# Fitting an antibody to a PRC-barrel domain

How does an antibody grip a surface where nonpolar side chains lie among charged ones? Burying the former is favorable, but a polar group that loses its water usually needs a new partner. That is the problem posed here by a PRC-barrel domain-containing protein from Sorangium cellulosum.

Target, possibly one domain of the protein: MRLTYEQDVRGHSVVDAEGSVIGEVEQLYLDSESMRLAGLRIKLRSEAAEVLGVQHGLFRAGFLDVPAEAIQSLGQAVVLRIQARTLLTPPVSGRPGSPS

Starting antibody Fv: VH: QVQLVQSGSELKKPGASVKVSCKASEYTSTNYVINWVKQAPGQGFEWMGWIITDNGVPTYAQGFTGRFVFSLDTSVSTAYLQISSLKAEDTATYYCANRRRGALYYWGQGTTVTVSS VL: DVVMTQTPPSLPVNPGEPASISCRSSQSLDGEYGPTFLHWYLQKPGQSPQLLIYKVSNRASGVPDRFSGSGSGTDFTLKISWVEAEDVGVYFCSQNPVLSSTFGGGTKLEIK

In silico complex, binder last:
Amino acid sequence: MRLTYEQDVRGHSVVDAEGSVIGEVEQLYLDSESMRLAGLRIKLRSEAAEVLGVQHGLFRAGFLDVPAEAIQSLGQAVVLRIQARTLLTPPVSGRPGSPS
Amino acid sequence: QVQLVQSGSELKKPGASVKVSCKASEYTSTNYVINWVKQAPGQGFEWMGWIITDNGVPTYAQGFTGRFVFSLDTSVSTAYLQISSLKAEDTATYYCANRRRGALYYWGQGTTVTVSS
Amino acid sequence: DVVMTQTPPSLPVNPGEPASISCRSSQSLDGEYGPTFLHWYLQKPGQSPQLLIYKVSNRASGVPDRFSGSGSGTDFTLKISWVEAEDVGVYFCSQNPVLSSTFGGGTKLEIK
């Protein structure tokens, strides 16, 4: 079993499948029943929030929640399997895993 | 759009060091990762790893640890590949590349390092 | 590790004829999420590589429509519907997720 501390992941840069650095890890989510990683909350850079159309404002950062299934790796950088915009728009029925 | 301009080719002796530069000469309005790729003479490509241009955090492919160091100077939009304790097998052309749309979309012109007695 | 195998290693073609290059991966490249990150590059003599096709079938900017890509799973194909003299060079497929990249051994396209 390989262990990773939250402090070794929080603040790490997040890179999506297109190679864009979109933000940094804000927090981890656990599934309280299975005790497994359920996902991450990403604090978006302002540039990424603008591109993605995520509300960020005068006094708050934009955030994006990432399910564990969309994570390719947790390391010195967090790498996603998908484009960030796919997390804002559910996959179209009949074509699973097709981001837009 | 991104243009990547690399430093000139170098002739080195075994045991020396080399530092290859890769400058983004257009503009960098978005944060990217810079990939490094090796092509030995007459051969295909080996991905060496990448560095995040936002904070300078490198990731190295297996086989490119120890003697290979990626770094940045963000004040001049330049990434570096340093190879220490050069060996004959390091003779290759080294490319920097910017990943877009999942592919290595923009490539530098390459820097040939020749390690010869 | 994913191994990418290209065939043929050399492809002599008459100008104006079609050409086809095969790339096979040791594992399925189909993902549960998102597109398949299988790409094609051309390296002309003395030049750096240029992207031709990304994500199986999408032409990069400036690439003529006589180039097309297709495939799924472990089997992928680059087709040139009409070979021109400027197409000479070595074609590489690659599987390029953000974290790692592996390349095929190359296919040298030559004019007969």

Numbering is sequential along each chain. All structures and effects come from computation, and none has been confirmed by experiment. Each variant is compared with its parent, the best design so far.

## Heavy-chain G102F

What happens when this CDR-H3 glycine gains an aromatic ring? The starting design has no reliable pose, so its contacts are unknown.

Result: The predicted effect is negative. The pose remains uncertain, leaving no contacts to explain why.

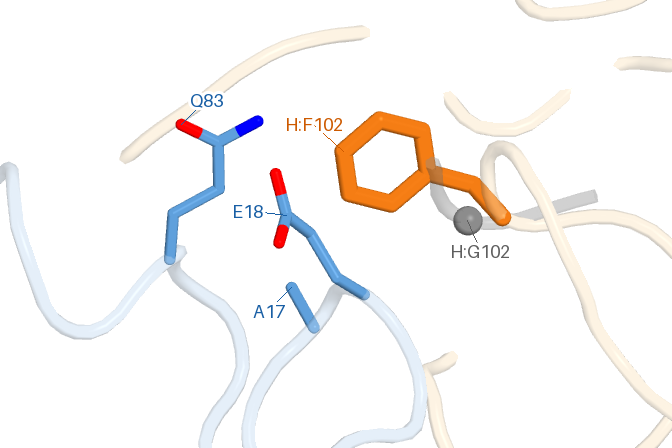
Heavy-chain G102F is shown near target A17, E18 and Q83, with the old side chain gray, the new one orange and target residues blue. Each close-up shows one of several predicted models, with close polar atoms joined by dashes; the description keeps to bonds found in a majority of the models.

## Light-chain G34T

How does threonine compare with glycine in CDR-L1, where no contacts are yet established?

Result: The variant is predicted to bind more weakly. Threonine restricts the backbone, but without a settled pose the cause is unclear.

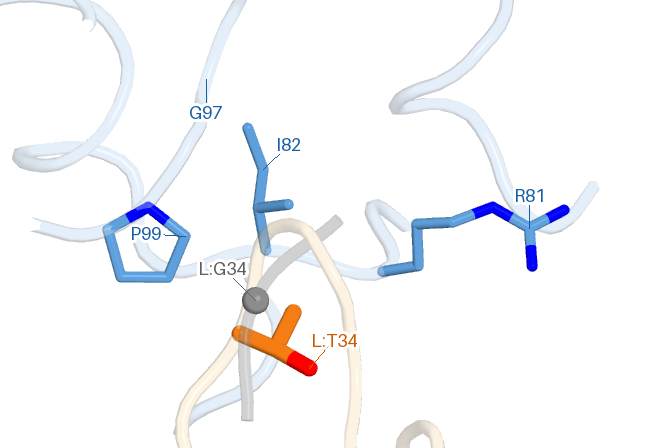
Light-chain G34T is shown with target R81, I82, G97 and P99.

## Light-chain L99M

What if a CDR-L3 leucine, also without known partners, becomes the more flexible methionine?

Result: This is a poorer predicted binder, again with no dependable structure to interpret.

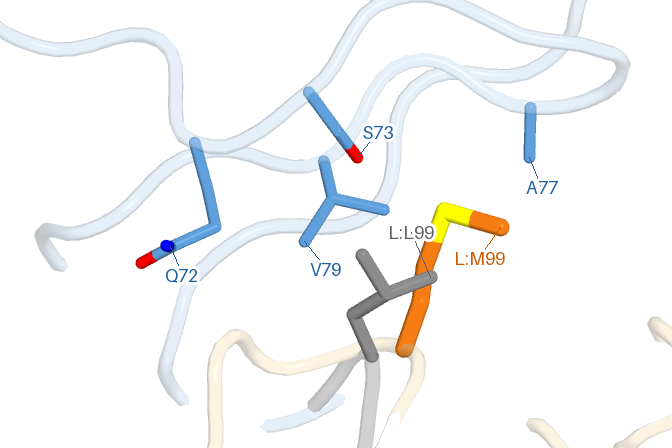
Light-chain L99M is shown with target Q72, S73, A77 and V79.

## Heavy-chain Y32M and light-chain F37Y/K55M

What comes of removing a ring from CDR-H1, adding a hydroxyl to CDR-L1 and removing a charge from CDR-L2? None of the old residues has a defined contact.

Result: Together, their predicted effect is negative. No clear pose emerges, and the starting design remains the parent.

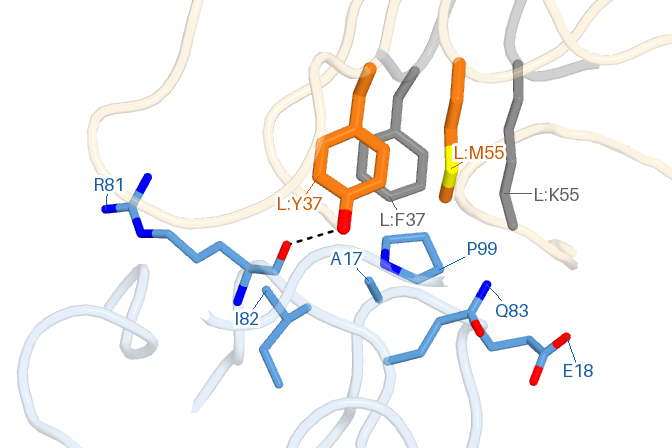
Light-chain F37Y/K55M is shown with target A17, E18, R81, I82, Q83 and P99.

## Heavy-chain R99T

What does a short, neutral threonine do in place of this CDR-H3 arginine, whose contacts are unresolved?

Result: The variant is predicted to bind more tightly and becomes the parent. A credible pose appears, with heavy-chain T99 resting against target G19. Glycine has no side chain, so a compact partner probably approaches it more easily than a long, charged one.

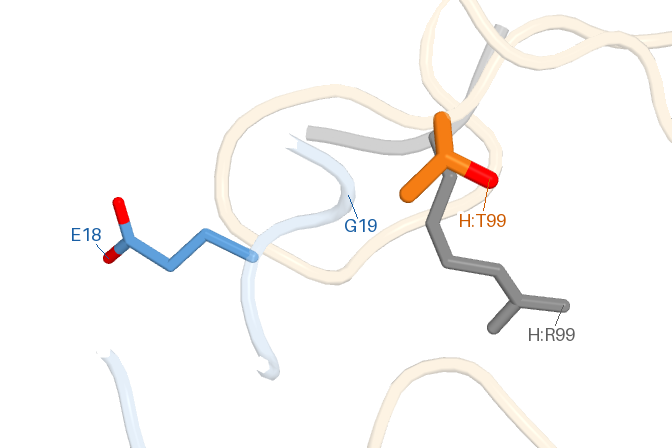
Heavy-chain R99T is shown with target E18 and G19.

## Light-chain P35D

This CDR-L1 proline lies against target Q83. How does aspartate fare there?

Result: The predicted effect is positive, and the substitution is kept. Light-chain D35 hydrogen-bonds to target Q83, which may outweigh the repulsion from nearby target E18. Light-chain N96 gains a hydrogen bond to the backbone of target A17, while light-chain L99 shifts from target V79 to R81.

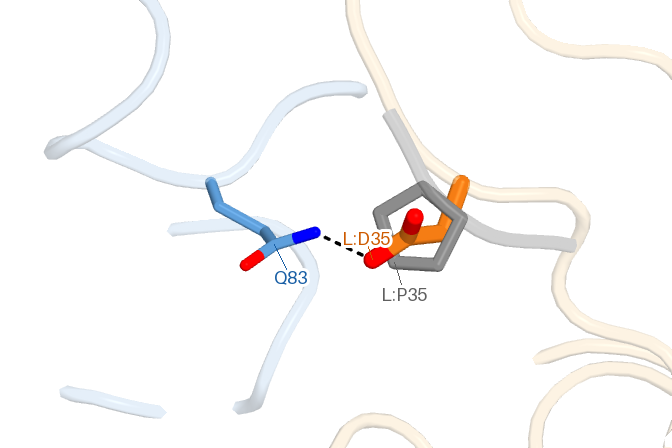
Light-chain P35D is shown with target Q83.

## Heavy-chain R100G

This CDR-H3 arginine only grazes target E18. What happens without its side chain?

Result: The variant is a poorer predicted binder. Glycine still grazes E18, and light-chain L99 regains target V79. However, heavy-chain R101 loses its backbone hydrogen bond with target E18, and light-chain N96 loses its bond to target A17. A more flexible loop may hold its backbone in place less well.

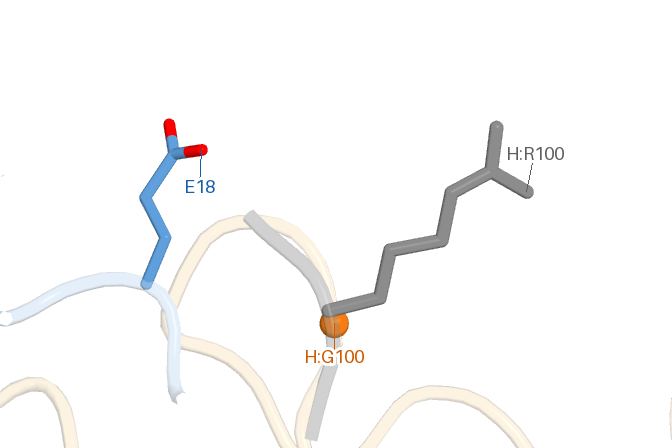
Heavy-chain R100G is shown with target E18.

## Light-chain A60F

What does a large ring do at a CDR-L2 position with no lasting target contact?

Result: Predicted binding is about the same, so the parent stays. Phenylalanine finds no partner either. Light-chain N96 and L99 lose their contacts with target A17 and R81, respectively, at little apparent cost.

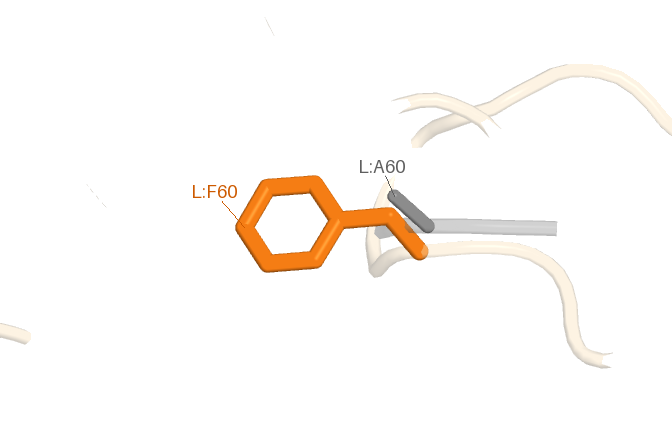
Light-chain A60F is shown, with no target residue close enough to draw.

## Light-chain G31R/D35P/P97S

Light-chain G31 and P97 make no consistent contact, while D35 hydrogen-bonds to target Q83 near E18. What follows when all three change?

Result: The variant is predicted to bind far more weakly, and the pose becomes unreliable. Restoring proline undoes an earlier gain, but the other substitutions may also disturb the loops.

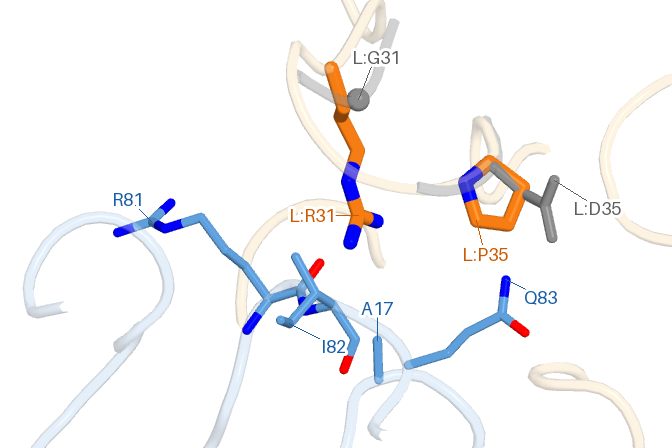
Light-chain G31R/D35P is shown near target A17, R81, I82 and Q83, with the variant laid onto the parent's pose.

## Heavy-chain V33L/P58T and light-chain G34T

Heavy-chain V33 brushes target V15 and G19, heavy-chain P58 brushes target Q76, and light-chain G34 brushes target T86. How does replacing all three affect binding?

Result: This is a better predicted binder and the new parent. Heavy-chain L33 packs against target V15 and G19, while heavy-chain W50 and I52 lose V15. Heavy-chain T58 remains marginal. Light-chain T34 meets target I82 and hydrogen-bonds to Q83.

The longer leucine and the threonine plausibly fill gaps, though neither can take sole credit. G34T was unfavorable in the starting design, so its value may depend on its surroundings.

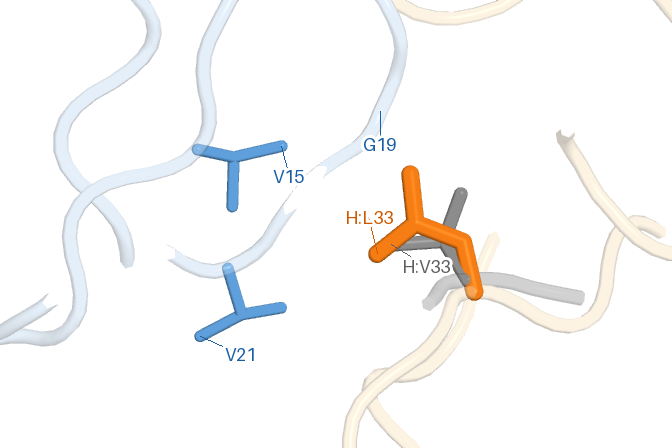
Heavy-chain V33L is shown with target V15, G19 and V21.

## Heavy-chain L33F/G102P and light-chain K55R

Heavy-chain L33 covers target V15 and G19. Heavy-chain G102 shares a backbone hydrogen bond with target E18, and light-chain K55 forms a salt bridge to that same glutamate. What do these substitutions do together?

Result: The predicted effect is strongly negative, and no trustworthy pose remains. Proline lacks a backbone NH to donate, while phenylalanine and arginine may crowd their sites. These explanations cannot be separated.

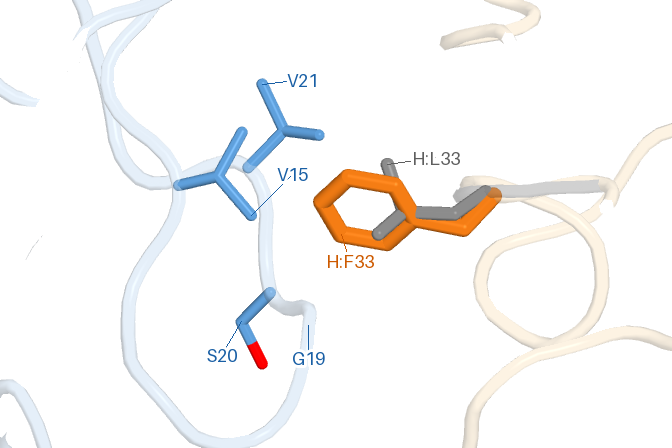
Heavy-chain L33F is shown near target V15, G19, S20 and V21, with the variant laid onto the parent's pose.

## Heavy-chain Y32M

This CDR-H1 tyrosine has no stable contact with the target. How does methionine fare on its own?

Result: The predicted effect is roughly neutral, and the parent stands. Methionine makes no stable contact either. Heavy-chain N31 gains packing with target R45 and light-chain L99 with target V79, while light-chain N96 loses its bond to target A17.

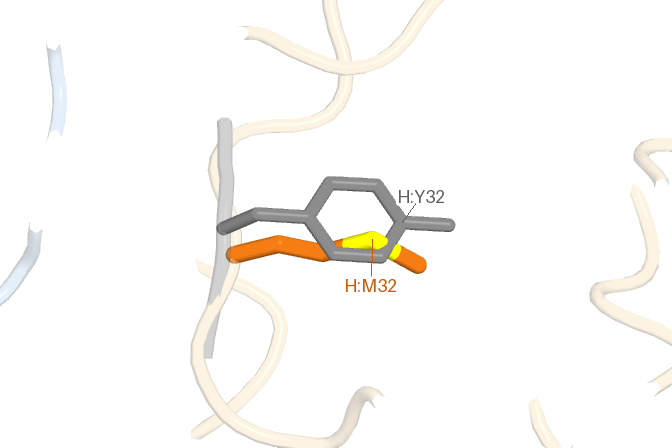
Heavy-chain Y32M is shown, with no target residue within drawing range.

## Heavy-chain N31S and light-chain Y33H/T34K

Heavy-chain N31 skims target V21 and R45, and light-chain Y33 skims target T86. Light-chain T34 touches target I82 and bonds to Q83. What changes when all three are replaced?

Result: Predicted binding hardly moves, and the variant is set aside. Light-chain K34 has no steady partner, and the light-chain N96 bond is lost. New packing may compensate: heavy-chain S31 meets target V21 and R45, light-chain H33 meets target R81 and I82, and light-chain V98 and L99 reach target V79.

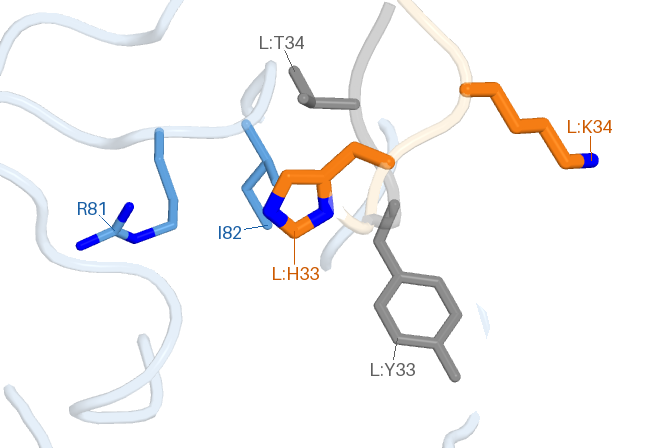
Light-chain Y33H/T34K is shown near target R81 and I82, with the parent laid onto the new pose.

## Heavy-chain I34M

What is the effect of exchanging one hydrophobic residue for another at a CDR-H1 position without regular target contact?

Result: The variant is a comparable predicted binder and is not adopted. Methionine also makes no regular contact. Light-chain L99 gains target V79, and the light-chain N96 bond again disappears.

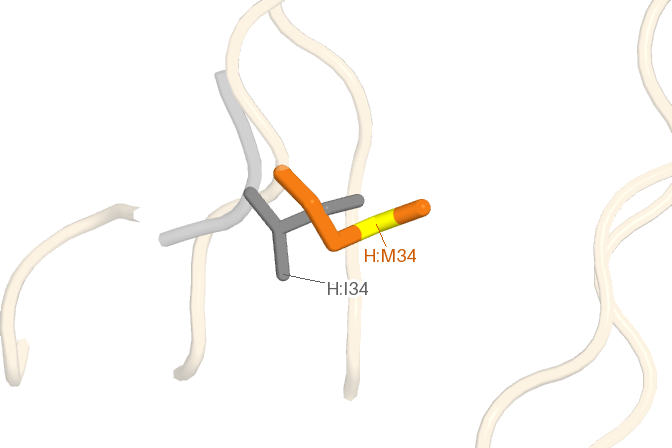
Heavy-chain I34M is shown, with no target residue near enough to include.

## Heavy-chain N31W/L33Y/R100K and light-chain K55Y

Heavy-chain N31 lightly touches target V21 and R45, and heavy-chain L33 rests on target V15 and G19. Heavy-chain R100 grazes target E18, which pairs with light-chain K55. What do three aromatic residues and a lysine do here?

Result: This is a much poorer predicted binder, with no convincing pose. Tyrosine cannot keep the salt bridge, and the heavy-chain rings may be too bulky, but no single cause is isolated.

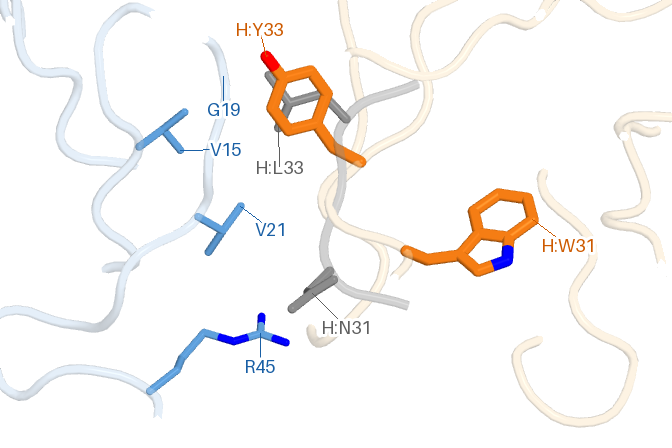
Heavy-chain N31W/L33Y is shown with target V15, G19, V21 and R45.

## Heavy-chain I34M/D54S and light-chain A60F/S101K

Of these four residues, only heavy-chain D54 in CDR-H2 holds a steady contact, a salt bridge with target R45. How does the combination fare?

Result: It is predicted to bind more tightly and becomes the parent. None of the new residues steadily touches the target, so the salt bridge is gone. Light-chain Y33 gains a backbone hydrogen bond with target Q83, and light-chain V98 packs against target V15 and V79. Heavy-chain W50 leaves target V79, and light-chain T34 and N96 lose their hydrogen bonds.

The benefit seems indirect, perhaps a reseating of the loops. I34M and A60F were each neutral alone, which hints at the other two substitutions or a joint effect.

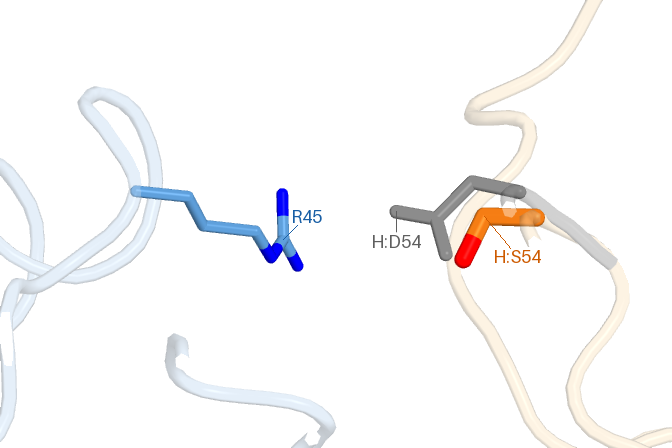
Heavy-chain D54S is shown with target R45.

## Light-chain E32P/Y33G/D35P/L99N

Light-chain E32 forms a salt bridge with target R95. Light-chain Y33 lies on target I82 and, like light-chain D35, hydrogen-bonds to target Q83. Light-chain L99 covers target Q72 and V79. What happens when all four change?

Result: The predicted effect is negative, so the parent is retained. In the light chain, P32 loses steady contact, G33 only brushes target T86, and P35 touches target Q83 without hydrogen bonding. Light-chain N99 keeps target V79 and bonds to S73. That gain probably cannot offset the CDR-L1 losses. Light-chain T34 and F37 also leave target Q83, and heavy-chain T99 leaves target G19.

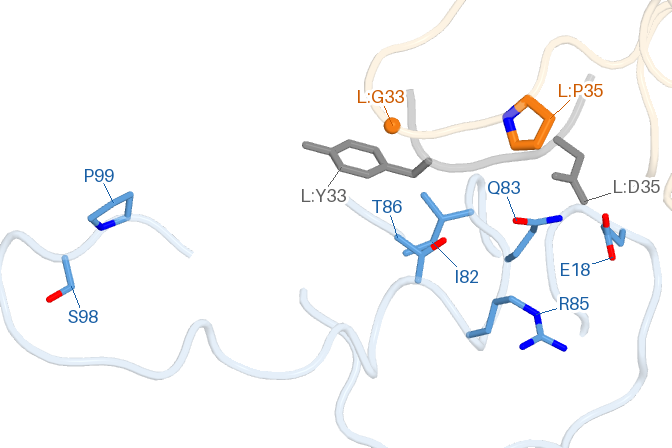
Light-chain Y33G/D35P is shown with target E18, I82, Q83, R85, T86, S98 and P99.

## The resulting design

The best design carries heavy-chain V33L/I34M/D54S/P58T/R99T and light-chain G34T/P35D/A60F/S101K. It is a far better predicted binder than the start, and its interface is modelled with confidence.

Its sequence: VH: QVQLVQSGSELKKPGASVKVSCKASEYTSTNYLMNWVKQAPGQGFEWMGWIITSNGVTTYAQGFTGRFVFSLDTSVSTAYLQISSLKAEDTATYYCANTRRGALYYWGQGTTVTVSS VL: DVVMTQTPPSLPVNPGEPASISCRSSQSLDGEYTDTFLHWYLQKPGQSPQLLIYKVSNRFSGVPDRFSGSGSGTDFTLKISWVEAEDVGVYFCSQNPVLSKTFGGGTKLEIK

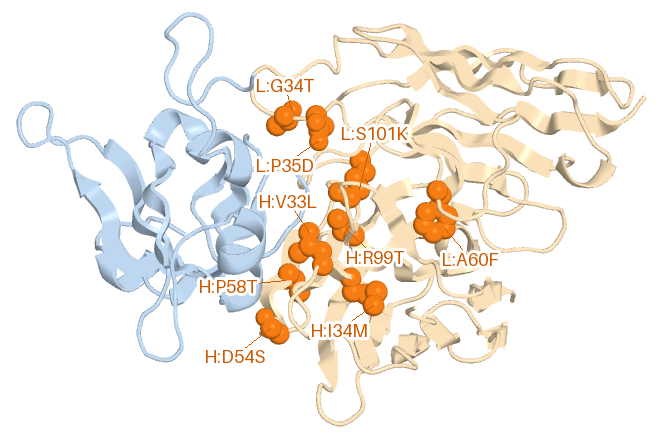
The whole complex is shown with the target pale blue, the binder pale orange and side chains that differ from the start as orange spheres.

## What does this target want from a binder?

The predictions favor close packing over target V15, G19, V21 and V79. That means a compact threonine at heavy-chain 99, leucine at heavy-chain 33, and aliphatic residues at light-chain 98 and 99. Heavy-chain W50 and V57 extend the contact to target A77.

They also favor partners for the polar groups. Target Q83 hydrogen-bonds with light-chain D35 and the backbone of light-chain Y33, while light-chain T34 and F37 pack against it. Target E18 pairs with light-chain K55 and the backbone of heavy-chain G102, and target R95 with light-chain E32. The salt bridge to target R45 appears dispensable.

The clearest things to avoid, each tested alone, are arginine at heavy-chain 99, glycine at heavy-chain 100 and proline at light-chain 35. Aromatic rings at heavy-chain 33, proline at heavy-chain 102 and replacements for light-chain K55 also accompany weaker predicted binding, though only in combinations that leave their individual effects uncertain.